User: How does this minibinder sit on its target, a DUF1349 domain-containing protein from Gammaproteobacteria?

Target: MSGDYLPMMFDTWDTPFNQGELFLVNAMWGGDEWSVSYPGGETYRLPIPTGSKEILTLTVFHLETEGVYELRFLSASAFRVLDEGGLLDIWAEKKTEHNCFKVKGHGWSEESPVSFAMGSDDGFSYFITTSDDCVEVVCDRPPEIIFKQKLVPEVS

Starting binder: GYYPVIYGLRVKGQQLAEVRAFVERQREVRGAEVEYFIVPDPDDDEEDEDLRIYYVLIIALYPYPN

Backbone model:
């Protein structure tokens, strides 16, 4: 029974936005923007990072608290941004209703061990579920979470 | 249709072959269309290419499961 199945593990990551609708407003890596165009194989350019090139900053809006928050991963070694349709392995095993959690032994870590080699001593990554795209970050410490402002949505 | 995945990695030069192998598996096994970029860390003064830090941006388009 070797090599065919590794148990997926989940761990608690408490955040102010663990319950209710969470929206991904922005993701910024290295302080510079990058652009991607998909008409027919156009070339992509990666801006050269300046200063704190390892910083990944996520901006989220949490409907229940009406809050805009930043998550600053100061030493992220890897991340991915993707639609929930690419995460069926995680949804099949996830037991918590929290938006944020830590995960280990899932498809990405099995497909790309190099993503986990430099930045995670315990093999867990930080996972953020949103109504837009989801973000998963390999980092040796939790992000700094900063409340930025309160925004009240317009209603009809 | 397709859904995009953006990956960012910070790796050492000795790990770049592994990154390229990951990209090829996404193409060959998952049927993804993949573009990627490898940029050396401009502030890294490490002379051993195997130990130099590289940033990798990967943009993959995966087909939805049927």
């Amino acid at each position: 029974m070797s090599g065919d199945y590794l148990p997926m593990m989940f761990d608690t990551w408490d955040t102010p936005f663990n319950q209710g609708e969470l929206f991904l407003v922005n993701a910024m890596w290295g302080g510079d923007e990058w652009s991607v165009s998909y008409p027919g194989g156009e070339t992509y350019r990666l801006p050269i990072p300046t200063g704190s090139k390892e910083i990944l900053t996520l901006t989220v809006f949490h409907l229940e608290t009406e809050g805009v928050y930043e998550l600053r991963f100061l030493s992220a070694s890897a991340f991915r941004v993707l639609d929930e349709g690419g995460l069926l392995d995680i949804w099949a095993e996830k037991k918590t209703e929290h938006n944020c959690f830590k995960v280990k032994g899932h498809g990405w870590s099995e497909e790309s061990p190099v993503s986990f080699a430099m930045g995670s001593d315990d093999g867990f990554s930080y996972f953020i579920t949103t109504s837009d795209d989801c973000v998963e970050v390999v980092c040796d410490r939790p992000p700094e979470i900063i409340f930025k402002q309160k925004l009240v949505p317009e209603v009809s | 249709g397709y859904y995009p995945v953006i990956y960012g990695l910070r790796v050492k030069g000795q790990q770049l072959a592994e990154v390229r192998a990951f990209v090829e598996r996404q193409r060959e096994v998952r049927g993804a269309e993949v573009e990627y970029f490898i940029v050396p860390d401009p502030d890294d003064d490490e002379e051993d290419e195997d130990l130099r830090i590289y940033y990798v941006l990967i943009i993959a388009l995966y087909p939805y499961p049927n």

Advisor: The binder's first strand pairs with a target strand, I6, G8 and R10 making backbone hydrogen bonds to target V81, F79 and S77. Its first helix lies against target E111, S112 and V114, while its third strand covers target W29, W34 and Y38. All structures and binding effects here are computed, with no experimental test behind them.

User: What does P4R+A21D+R30Y+G31R do?

Advisor: Binder P4 grazes target V81, L82 and D83, R30 forms a salt bridge with target E111, and A21 and G31 have no steady partner. Predicted binding is stronger, and this becomes the working design. Y30 packs against E111 and hydrogen-bonds to it, R4 just reaches target D133, and binder L9 shifts onto target A78, P113 and V114. No single replacement can take the credit.

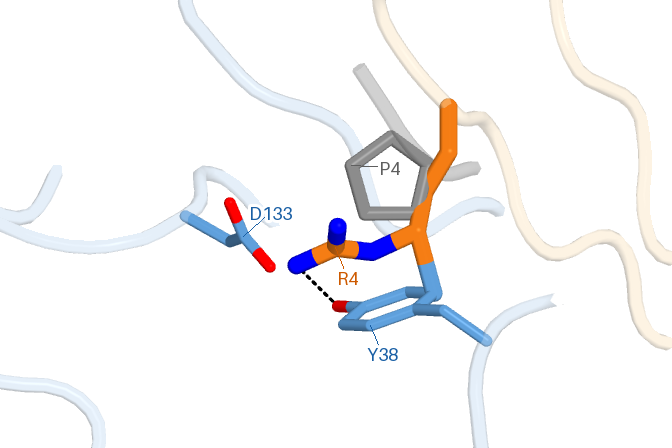
P4R beside target Y38 and D133, with the old side chain gray, the new one orange and target residues blue. In every panel, a dashed line is a polar contact in that particular model; the text follows the consensus of the predictions, so the two can differ.

User: And R4Q alone?

Advisor: Binder R4 brushes target V81, L82, D83 and D133. Predicted binding is essentially unchanged, so R4 stays. Glutamine loses only the faint D133 contact, suggesting the charge adds little in this design.

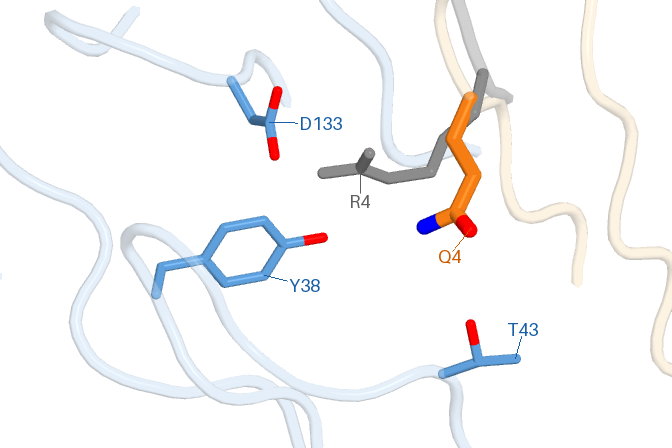
R4Q with target Y38, T43 and D133.

User: How about Y7H+P42A+Y55R+L61I?

Advisor: Binder Y7 rests on target R80 and W108, P42 on P49, Y55 on W29 and E54, and L61 on P39. This mutant is far less likely to bind, by the model. H7 keeps its partners, A42 meets target T50, I61 meets Y38, and R55 lies on W29 and P49, hydrogen-bonding to the K53 backbone. Giving up either tyrosine ring may be costly, but neither is isolated.

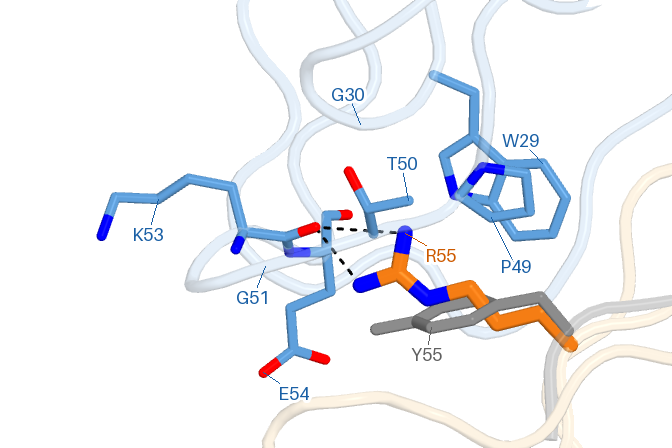
Y55R with target W29, P49, K53 and E54.

User: What happens with R4I+F22V+R25I+F37M?

Advisor: Besides R4's light contacts, binder F22 packs against target E111 and P113, R25 hydrogen-bonds to the E111 backbone, and F37 skims L46. The mutant is expected to bind about as well and is not kept. I4 remains peripheral, V22 moves to target S112, and I25 loses the hydrogen bond. M37 settles on target L46 and P49, perhaps offsetting losses along the helix.

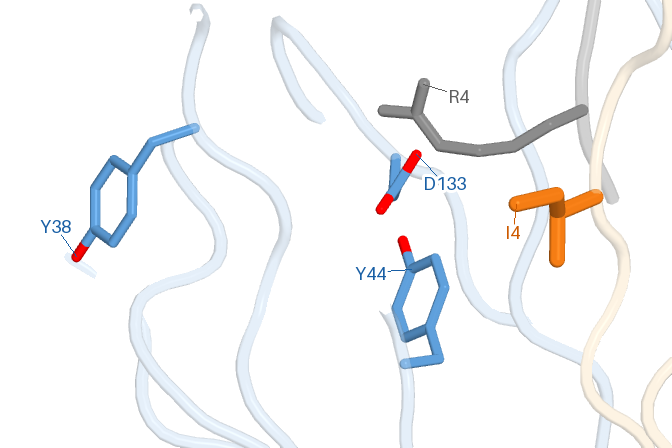
R4I with target Y38, Y44 and D133.

User: What about L61E?

Advisor: Binder L61, in the third strand, lies against target P39. Predicted binding hardly moves, and leucine stays. E61 finds no steady partner, so that hydrophobic contact seems dispensable.

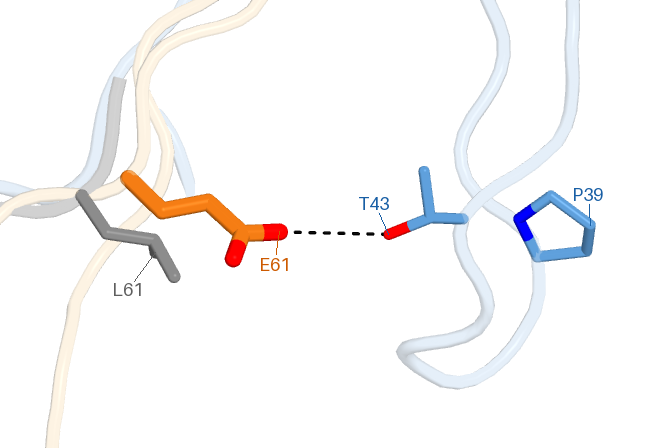
L61E with target P39 and T43.

User: And R4Q+I6F+E35F+Y55R?

Advisor: Binder R4 grazes the target, I6 pairs with the target V81 backbone, E35 has no lasting contact, and Y55 covers target W29 and E54. Predicted binding is much weaker. F6 keeps the pairing and packs on target W34 and V81, F35 finds no partner, and R55 lies on W29 and P49, bonding to the G51 backbone. R4Q alone is neutral, while Y55R appears in both large drops so far, making it a suspect without clearing the phenylalanines.

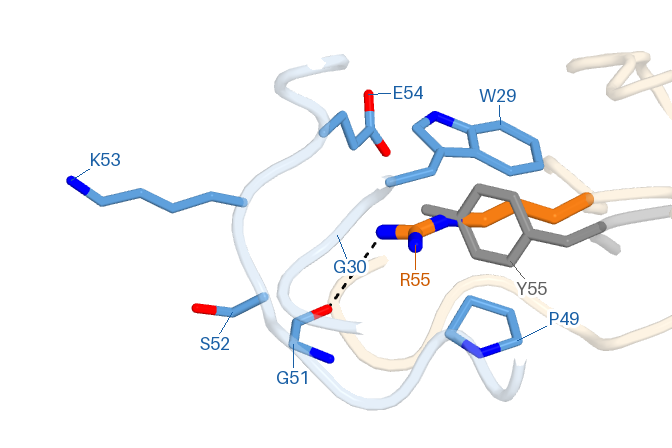
Y55R with target W29, P49, G51 and E54.

User: How does R4M+E35F+P42L+D43H fare?

Advisor: Binder R4 and E35 make little or no contact, while in the loop P42 rests on target P49 and D43 hydrogen-bonds to the G51 backbone. The mutant is expected to be a weaker binder. M4 reaches target Y38 and F35 stays unengaged, but L42 loses contact and H43 only brushes G51. Loosening this loop may explain the drop.

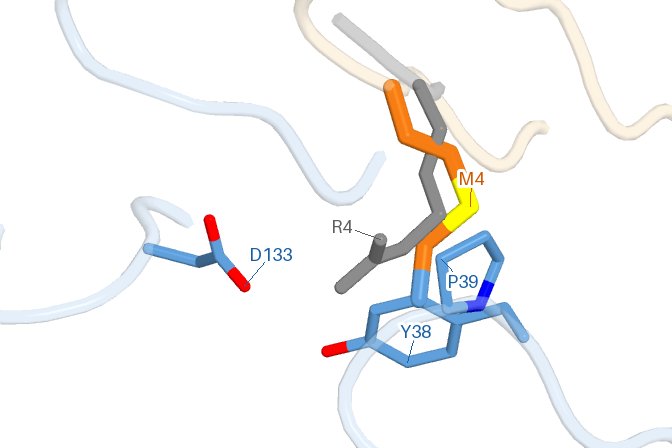
R4M with target Y38, P39 and D133.

User: What does V39E do?

Advisor: Binder V39, in the second strand, has no steady target contact in the working design. The mutant is more likely to bind, by the model, and is carried forward. E39 forms a salt bridge with target K53. That pairing probably supplies the gain, even though binder R10 loses its bridge to target E54.

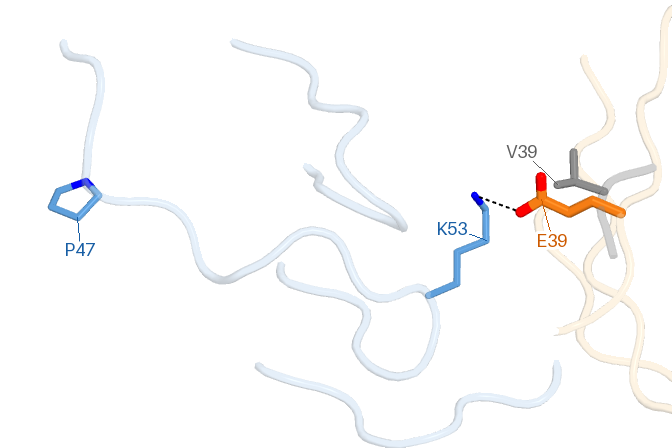
V39E with target P47 and K53.

User: And E18A?

Advisor: Binder E18, on the first helix, only skims target P113. Predicted binding is about level, so E18 remains. Alanine skims the same proline, suggesting the acid contributes little.

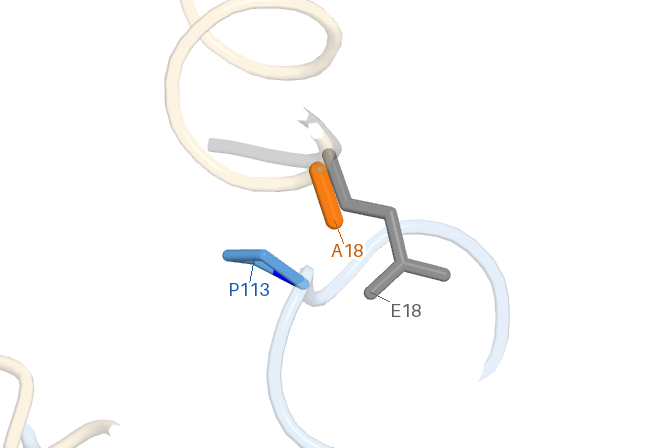
E18A with target P113.

User: What about L57I?

Advisor: Binder L57 lies against target W29. The model finds the mutant about as likely to bind, and leucine is retained. I57 touches both W29 and W34, so a similarly sized aliphatic side chain appears to suit these rings equally well.

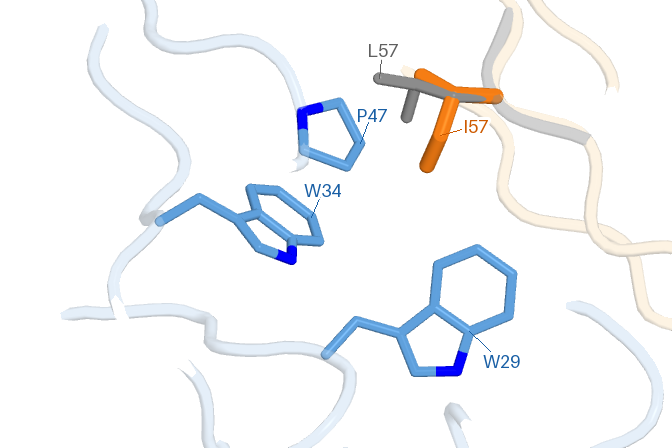
L57I with target W29, W34 and P47, the old binder overlaid on the new pose.

User: What comes of Y30D+Y36E+D41S+Y64R?

Advisor: Binder Y30 packs against and hydrogen-bonds to target E111, Y36 and D41 have no steady partners, and Y64 grazes target D83. This is expected to be a stronger binder and becomes the working design. R64 forms a salt bridge with D83, binder R10 regains its bridge to target E54, and E36 and S41 stay unengaged. The bridges may outweigh placing D30 near the like-charged E111, though the replacements' effects cannot be separated.

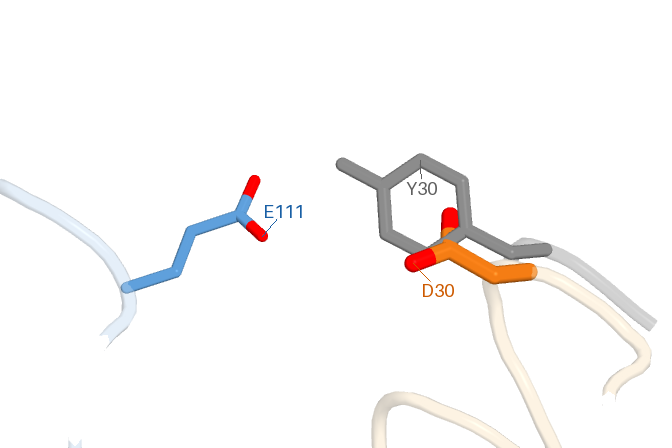
Y30D with target E111.

User: And L9Q?

Advisor: Binder L9, in the pairing strand, nestles against target A78 and P113. Predicted binding is far weaker. Q9 touches A78 and V114 and hydrogen-bonds to the V114 backbone, while binder Y7 leaves target R80 and W108. A polar amide probably suits this nonpolar spot poorly, and one hydrogen bond does not repay the disturbed packing.

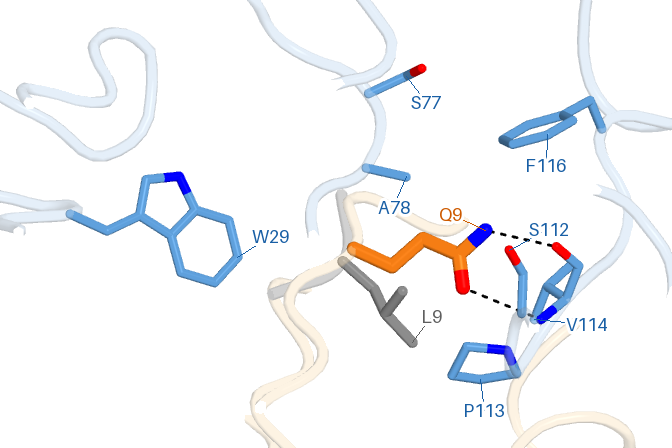
L9Q with target A78, P113 and V114.

User: How about I6M+R10I+R25N+P65L?

Advisor: Binder I6 packs on target W34, and R10 lies along E54, S75 and S77, with a salt bridge to E54. R25 bonds to the target E111 backbone, and P65 rests on L88. By the model, this mutant is much less likely to bind. The strand pairing survives, but M6 moves to target V36 and Y38, I10 loses the packing and bridge, and N25 and L65 disengage. These losses plausibly add up.

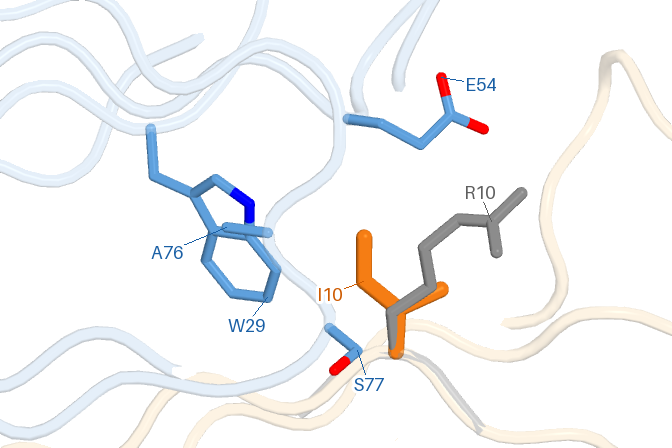
R10I with target W29, E54 and S77, the old binder overlaid on the new pose.

User: What does R4K+R25M+L57T+R64Q do?

Advisor: In the working design, binder R4 now forms a salt bridge with target D133, as R64 does with D83. R25 bonds to the target E111 backbone, and L57 packs on W29 and W34. A much weaker binder is expected. The pose shifts, both bridges disappear, M25 loses contact, and T57 only grazes W29. Lost charge pairs and thinner packing could both contribute.

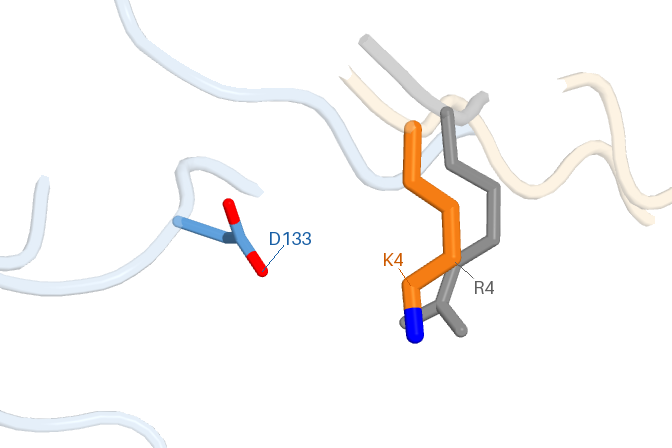
R4K with target D133.

User: And D30Y+R31G+E36H+R64L?

Advisor: Binder D30 sits near target E111, R31 and E36 have no steady partners, and R64 pairs with target D83. Predicted binding is weaker. Y30 restores the packing and hydrogen bond with E111, G31 and H36 make no lasting contact, and L64 loses the salt bridge. That bridge may matter more than relieving the repulsion at position 30, though it is not tested alone.

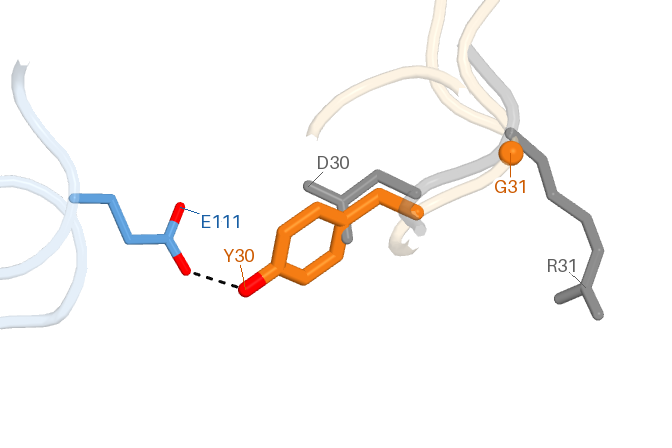
D30Y+R31G with target E111.

User: What about L57F?

Advisor: Binder L57 sits against target W29 and W34. The mutant is far less likely to bind, by the model. F57 keeps both and reaches target F79, but binder I6 leaves W34, L9 leaves A78, and R10 stops packing on E54. Since isoleucine is tolerated, the larger ring probably crowds the neighboring strand.

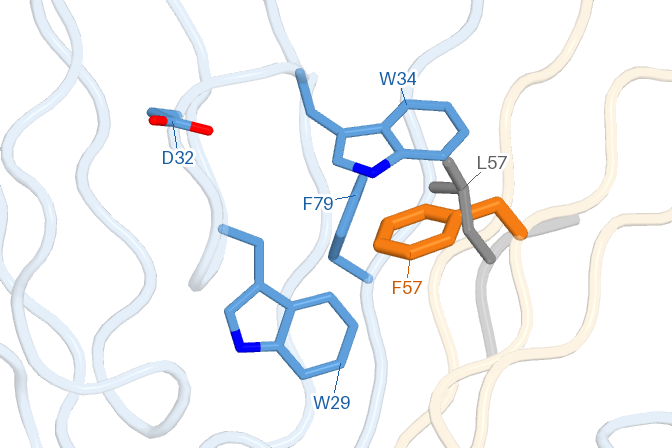
L57F with target W29, W34 and F79.

User: How does Y3K+I6M+E39I+P65V fare?

Advisor: Binder Y3 lies on target G85 and G86, I6 on W34 and P65 on L88, while E39 pairs with K53. The mutant is expected to be a weaker binder. K3 moves to target D83, M6 keeps only its backbone pairing, V65 disengages, and I39 trades the salt bridge for packing on P49. Given the V39E result, the lost bridge is a likely contributor.

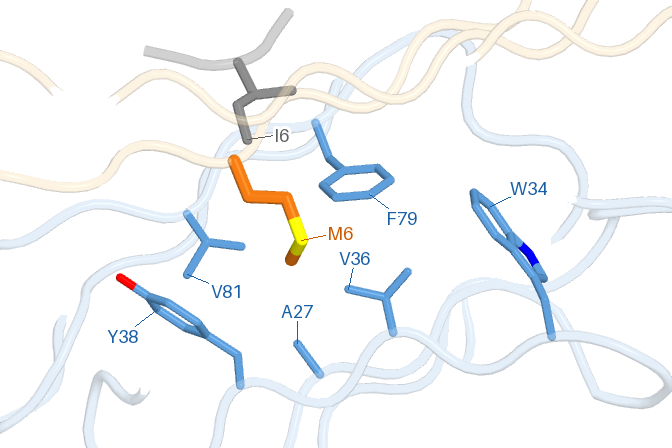
I6M with target W34, F79 and V81.

User: Which design comes out best, and what does this target want?

Advisor: The best carries P4R+A21D+R30D+G31R+Y36E+V39E+D41S+Y64R relative to the start. Its predicted binding is far stronger, and its interface is modeled with confidence.

Final binder: GYYRVIYGLRVKGQQLAEVRDFVERQREVDRAEVEEFIEPSPDDDEEDEDLRIYYVLIIALYPRPN

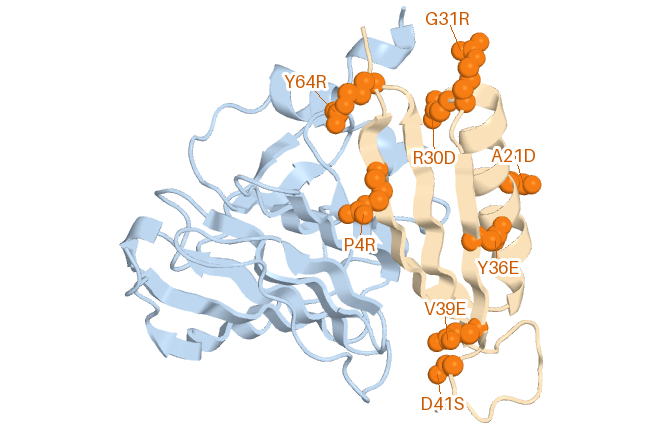
The final complex, with the target pale blue, the binder pale orange and side chains that differ from the start as orange spheres.

The predictions favor a binder strand paired through positions 6, 8 and 10 with target V81, F79 and S77, supported by well-fitted hydrophobic side chains. Single replacements give the clearest guidance: leucine at 9 against target A78 and P113, leucine or isoleucine at 57 against W29 and W34, and glutamate at 39 opposite K53.

Combined mutants more tentatively favor arginine at 64 for target D83 and at 10 for E54, isoleucine at 6, and tyrosine at 55 over W29. Binder R4 pairs with target D133 in the best design, although glutamine serves equally well earlier. Positions 18 and 61 tolerate the replacements tried, and the acid at 30 has no demonstrated benefit.

Avoid a polar side chain like glutamine at 9 or a bulky ring at 57, and be wary of arginine at 55 or of removing the salt bridges at 39 and 64.